# Reviewing a nanobody against ribosomal protein eL18

A lone arginine, set on a strand, stands out in a site otherwise rich in glutamates and glycines. The site belongs to eL18, an archaeal protein of the large ribosomal subunit.

Target sequence: MAKNNPNLVRLIEALKKASHENGAPIWRDIADGLEKPSSRWAEVNLGELERIVEEGETVVIPGKLLGGGNITKAVTVASYRCSGEAKRKLEGAGGRAITLLDLLGSNPTGTEVRVMR

Starting nanobody (VHH): QVQLQESGGGLVQAGGSLRLSCAASEHIRGINAMGWFRQAPGKEREFVAAIALIGGDTYYADSVKGRFTISRDNAKRTQYLQMSSLKPEDTAVYYCAASRVPNVDKFENNVNYWGQGTQVTVSS

Computed backbone of the complex, before any changes:
Amino acid sequence: MAKNNPNLVRLIEALKKASHENGAPIWRDIADGLEKPSSRWAEVNLGELERIVEEGETVVIPGKLLGGGNITKAVTVASYRCSGEAKRKLEGAGGRAITLLDLLGSNPTGTEVRVMR
Amino acid sequence: QVQLQESGGGLVQAGGSLRLSCAASEHIRGINAMGWFRQAPGKEREFVAAIALIGGDTYYADSVKGRFTISRDNAKRTQYLQMSSLKPEDTAVYYCAASRVPNVDKFENNVNYWGQGTQVTVSS
Repeated sequence: MAKNNPNLVRLIEALKKASHENGAPIWRDIADGLEKPSSRWAEVNLGELERIVEEGETVVIPGKLLGGGNITKAVTVASYRCSGEAKRKLEGAGGRAITLLDLLGSNPTGTEVRVMR
Repeated sequence: QVQLQESGGGLVQAGGSLRLSCAASEHIRGINAMGWFRQAPGKEREFVAAIALIGGDTYYADSVKGRFTISRDNAKRTQYLQMSSLKPEDTAVYYCAASRVPNVDKFENNVNYWGQGTQVTVSS
């Protein structure tokens, strides 16, 4: 399977390396998810987040954060892609949409992070 | 109880610089942003600056933009406020603060923990 996006390839490699170096299987799990064809990536709507997460949690999505539903809880979400509507709603509720590399750089062991698909 | 300890306050001449530090005594579960407020005598406490713990986004009050810089060392659980081009109007007690809310634009109204404060005095 060949990925034509060099930035995605570098991200996947960084996640696998970090998983090994930090003893943190979460990063390998995310990398494996992104190696799938993009049609098979996780797609998580804000309404799903609202039902599952608690205020102040950090969530990682190996795929896309989408703007469906409402969000009232202030959570941090790292994803590969984030729709403009999802970003606006999440930030309006006091949350943040960040990149996977931002999360990796700040929390390399992946502790206290929830994976959503 | 969370303990936030400020340091670095003191007396400085106008135009000078000072660096404040704030350390947490231990890991604080669920904290996503840190920041500073100040209160001058006879005035209400006002927001100064905030920084997100993940990604490092910052947000500043208009009165300090370009003069103050907030930063964080996550390994030391310490945040810093570098103050430059100080004016007598910056004289205040400076308070460290922490929030569960990660969006720094919302920090001002969402503080969960306060420090005890450190005095900064800027003489003319």

All structures and changes in binding described here were computed from predicted interfaces, and none was measured. Residues are numbered sequentially along each chain, without an antibody numbering scheme. Each candidate was compared with the parent, the best design up to that point. The first parent could not be placed on the target with confidence.

## Pro102 to Val

Replacing the binder's Pro102 with Val, in CDR3, made the design rank worse. Valine frees a backbone that proline restrains, but neither version had a reliable pose, so contacts could not explain the drop. Proline stayed.

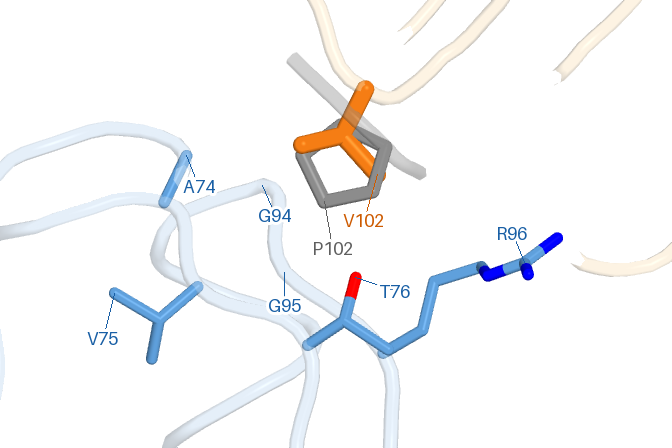
Pro102 to Val near target Val75, Thr76 and Arg96, with the old side chain gray, the new one orange and target residues blue. These views use one predicted model apiece and draw its polar contacts as dashes; the discussion ignores those that don't recur across predictions.

## Asp57 to Tyr

Predicted affinity rose when the binder's Asp57, in CDR2, became Tyr. The nanobody now had a credible pose, with the tyrosine against target Arg96. An aromatic ring suits the flat end of an arginine, and shedding a negative charge may also have helped on this acidic surface. This candidate became the parent.

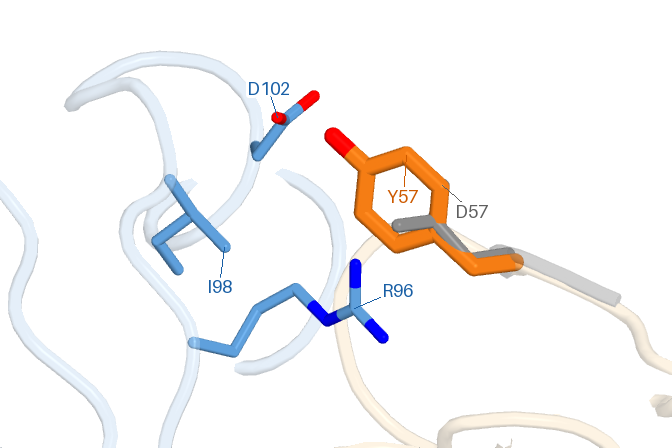
Asp57 to Tyr beside target Arg96, Ile98 and Asp102.

## Arg100 to Lys and Asn103 to Leu

Two CDR3 replacements, Arg100 to Lys and Asn103 to Leu, together sent computed binding sharply down. The binder's Arg100 had only grazed target Gly56 and Ala74. Its Asn103 had hydrogen-bonded to the backbone of target Glu91, and had both packing and a backbone-to-backbone bond with target Gly94. Leucine's side chain cannot hydrogen-bond, which may explain why the pose became uncertain, though the lysine could have contributed. Neither was kept.

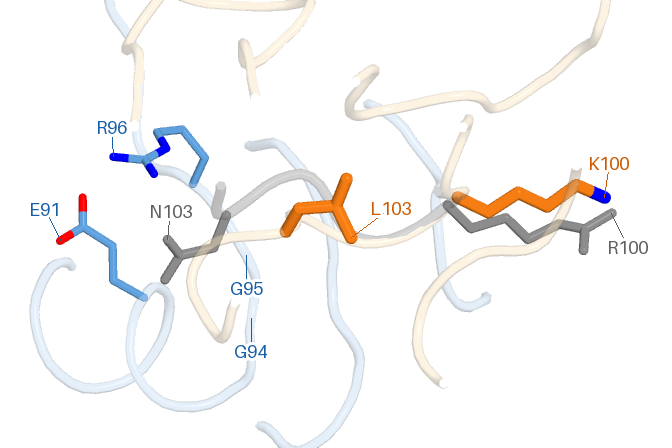
Arg100 to Lys and Asn103 to Leu, overlaid on the parent's pose, with target Glu91 and Gly94.

## Gly55 to Glu

With Glu in place of the binder's Gly55, in CDR2, the candidate ranked far worse. The glycine had lightly touched Asp102 and Ser106 on a target helix, and the replacement left no dependable pose. Added bulk, reduced loop flexibility or repulsion from that aspartate could each have been responsible.

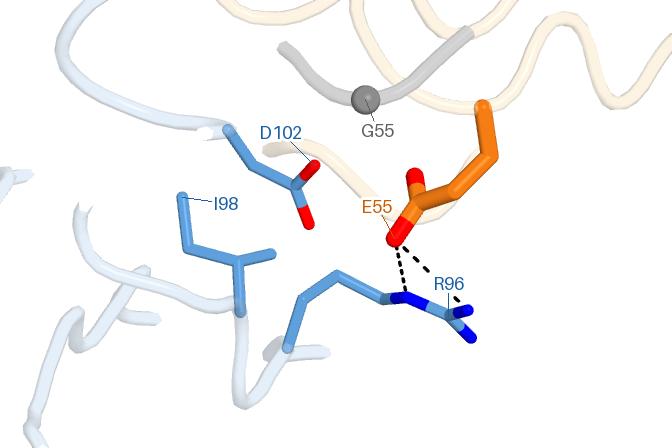
Gly55 to Glu near target Arg96, Ile98 and Asp102.

## Asn32 to Leu

Changing the binder's Asn32 to Leu, in CDR1, brought a large fall in predicted affinity. The asparagine had hydrogen-bonded to the backbone of target Gly56, whereas the leucine candidate could not be placed reliably. Leucine is similar in size but nonpolar, which suggested that the amide mattered.

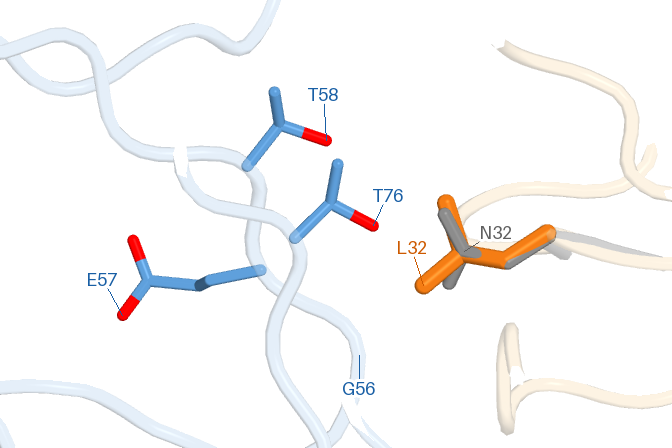
Asn32 to Leu, overlaid on the parent's pose, near target Gly56, Glu57 and Thr58.

## Ile54 to Trp

Computed binding went down steeply when the binder's Ile54, in CDR2, became Trp. Isoleucine had nestled against target Ile98, Leu103 and Ser106, a partly hydrophobic spot where a strand meets a helix. With tryptophan the pose was no longer trustworthy, probably because the large ring fitted that space poorly.

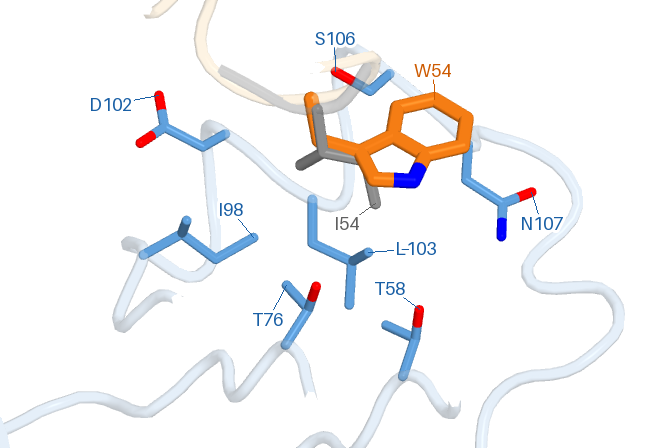
Ile54 to Trp, overlaid on the parent's pose, near target Ile98, Leu103 and Ser106.

## Gly30 to Arg

The candidate with Arg replacing the binder's Gly30, in CDR1, ranked better. Glycine had just brushed target Gly56. Arginine lay along target Glu54, Gly56 and Glu57 and formed a salt bridge with that Glu54. A long, positive side chain was a natural match for this acidic loop, and it joined Tyr57 in the new parent.

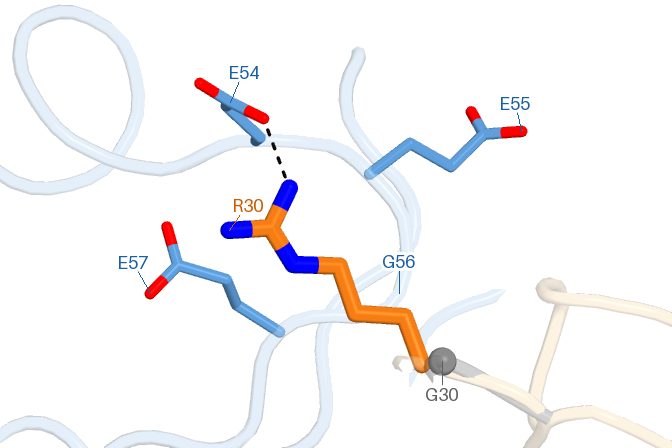
Gly30 to Arg beside the target loop from Glu54 to Glu57.

## Val101 to Ala

Trimming the binder's Val101 to Ala, in CDR3, left predicted affinity about level. Valine had rested on target Ala74 and Gly94, and alanine kept only the latter. Next door, the binder's Pro102 gave up target Gly94 and gained target Val75 and Thr76. The gains and losses seemed to cancel, and the parent was retained.

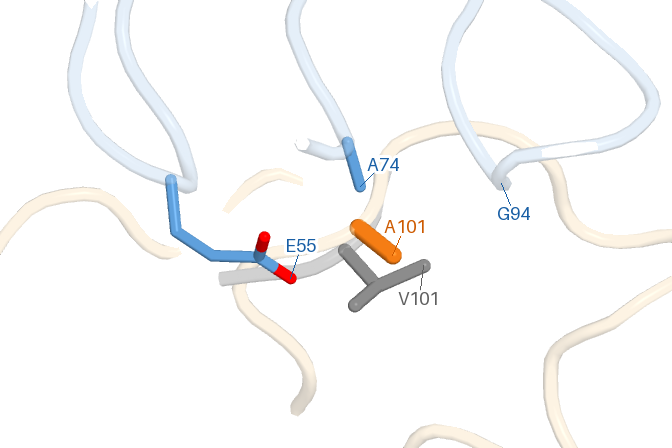
Val101 to Ala near target Glu55, Ala74 and Gly94.

## Arg30 to Ile and Tyr57 to Asp

Combining Arg30 to Ile in CDR1 with Tyr57 to Asp in CDR2 produced a candidate that ranked far worse and had no convincing pose. Isoleucine could not replace the salt bridge to target Glu54, and the restored aspartate lacked the ring that had met target Arg96. Both earlier gains were removed at once, so their shares of the loss were unknown.

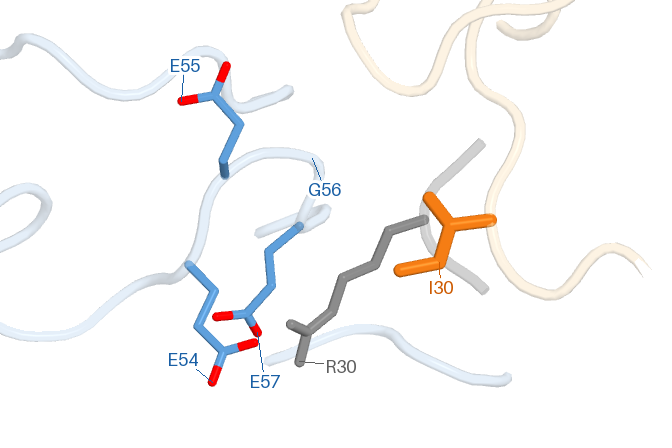
Arg30 to Ile beside target Glu54, Gly56 and Glu57.

## Gly55 to Asn

Computed binding went down with Asn at the binder's Gly55. A faint contact with target Ser106 gave way to an equally faint one with target Arg96. The binder's Ile54 gained packing on target Ile98, but its Tyr57 lost packing on that arginine. Since neutral asparagine and charged glutamate both did worse, this CDR2 position probably favored glycine's smallness or flexibility. Glycine stayed.

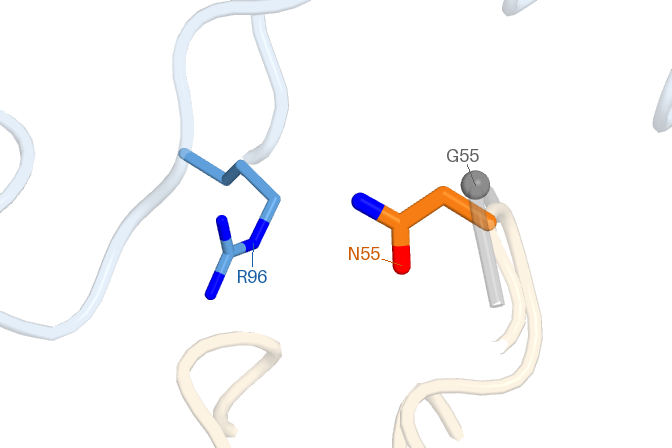
Gly55 to Asn near target Arg96.

## Val101 to Ala and Val104 to Pro

Predicted affinity rose when Val101 to Ala was paired with Val104 to Pro in CDR3. The alanine only skimmed target Glu55, Ala74 and Gly94. The proline grazed target Arg96, where valine had made no lasting contact. Elsewhere, the binder's Ala52 took over packing on that arginine from Tyr57, its Ile54 gained target Ile98, and its Pro102 gained target Val75.

Alanine alone had been neutral in this same parent, so the proline appeared to make the difference, perhaps by stiffening the loop. Whether it needed the alanine was not tested. Both were carried forward.

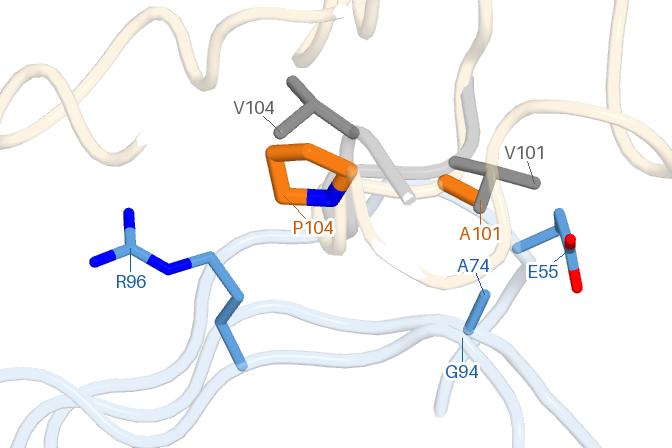
Val101 to Ala and Val104 to Pro near target Glu55, Ala74, Gly94 and Arg96.

## Asn32 to Tyr

Putting Tyr at the binder's Asn32 made the design rank far worse. No reliable pose remained, and the CDR1 hydrogen bond to the backbone of target Gly56 went with it. Tyrosine can donate such a bond, but at a much longer reach. Taken with the leucine result, this suggested a need for a short polar side chain.

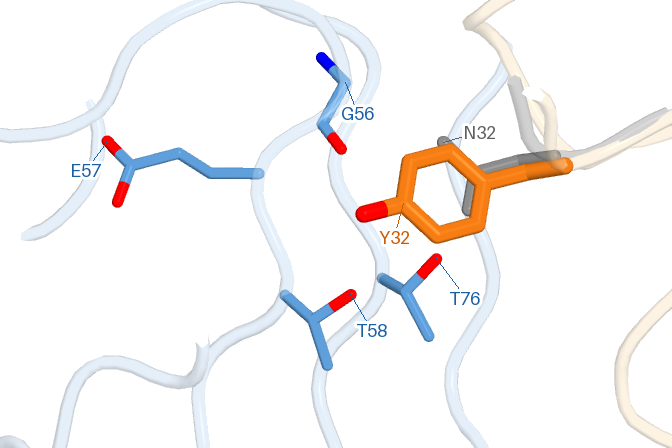
Asn32 to Tyr, overlaid on the parent's pose, near target Gly56, Glu57 and Thr58.

## Ile54 to Thr and Asn103 to Lys

Ile54 to Thr in CDR2, together with Asn103 to Lys in CDR3, drove computed binding far down and left the pose unresolved. The binder's Ile54 had packed against target Ile98, Asp102 and Ser106 while its backbone bonded to target Arg96, and threonine offers less nonpolar surface. Lysine may have been too long to reproduce the asparagine's bond to the backbone of target Glu91. Either replacement, or both, could have caused the loss.

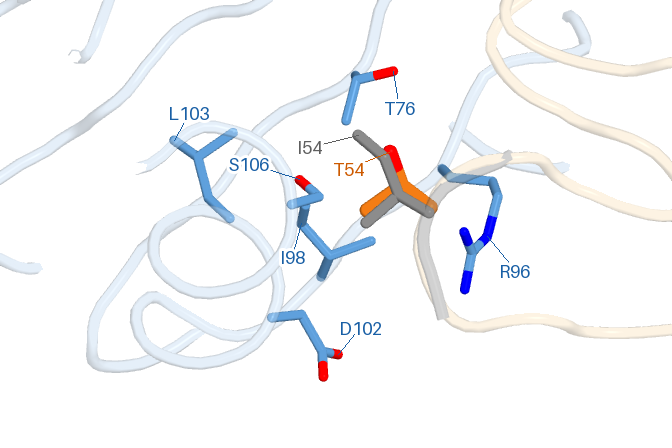
Ile54 to Thr, overlaid on the parent's pose, near target Arg96, Ile98, Asp102 and Ser106.

## Arg29 to Phe and Tyr57 to Trp

Predicted affinity fell heavily with Arg29 to Phe in CDR1 and Tyr57 to Trp in CDR2. The binder's Arg29 had formed a salt bridge with target Glu112, while phenylalanine found no stable partner. Tryptophan packed on target Arg96 and Ile98, where tyrosine had by then only brushed the arginine. However, the binder's Arg30 lost packing on target Glu54, and its Ile54 lost target Ile98. The missing salt bridge and crowding by tryptophan were both plausible causes, and neither replacement was kept.

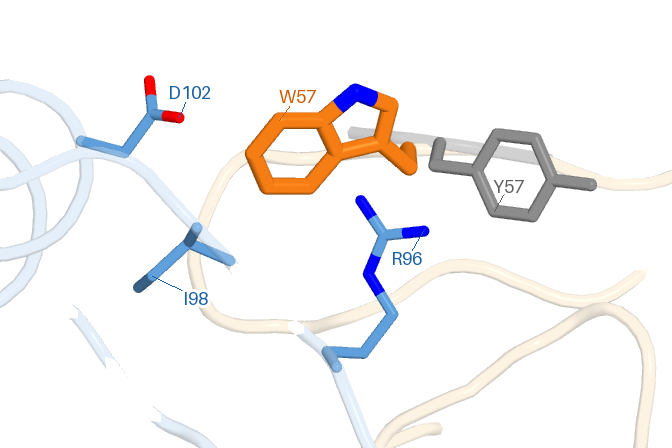
Tyr57 to Trp beside target Arg96, Ile98 and Asp102.

## Ala52 to Trp

The binder's Ala52 to Trp replacement, in CDR2, ranked far worse. Alanine had sat directly against target Arg96, and the tryptophan candidate could not be positioned with confidence. Aromatic rings often pair well with arginine, but here there was probably room for little more than a methyl group.

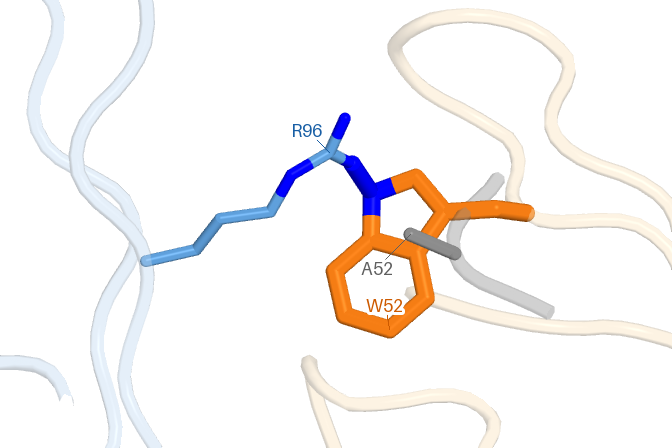
Ala52 to Trp beside target Arg96.

## The best design and what the target favors

The best design carried Gly30 to Arg, Asp57 to Tyr, Val101 to Ala and Val104 to Pro. It ranked far better than the start and had a confident predicted interface.

Final sequence: QVQLQESGGGLVQAGGSLRLSCAASEHIRRINAMGWFRQAPGKEREFVAAIALIGGYTYYADSVKGRFTISRDNAKRTQYLQMSSLKPEDTAVYYCAASRAPNPDKFENNVNYWGQGTQVTVSS

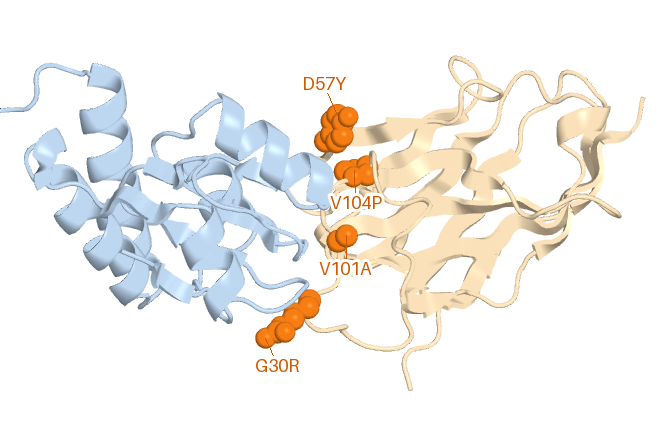
The whole final complex, with the target pale blue, the binder pale orange and side chains that differ from the start as orange spheres.

The predictions favored positive charge in CDR1 facing the target's acidic loops, with binder Arg30 paired to target Glu54 and binder Arg29 to target Glu112. They also favored short amides against the target's backbone: binder Asn32 at target Gly56, and binder Asn103 at target Glu91 and Gly94. Position 103, like position 29, was only ever changed alongside another.

Around target Arg96 and Ile98, the preferred CDR2 had a small Ala52, a medium-sized hydrophobic Ile54 and a flexible Gly55. Tyr57 outranked aspartate, though its own contact ended up slight. In CDR3, Pro102 lay across target Ala74 to Thr76 and Gly94 to Arg96, Lys106 rested on target Gly92 and Gly94, and Pro104 with Ala101 may have helped shape the loop.

On these predictions, a binder should avoid bulky rings at its positions 32, 52 and 54, a nonpolar side chain at 32, and acidic residues at 55 and 57, while keeping its CDR1 arginines and both prolines in CDR3.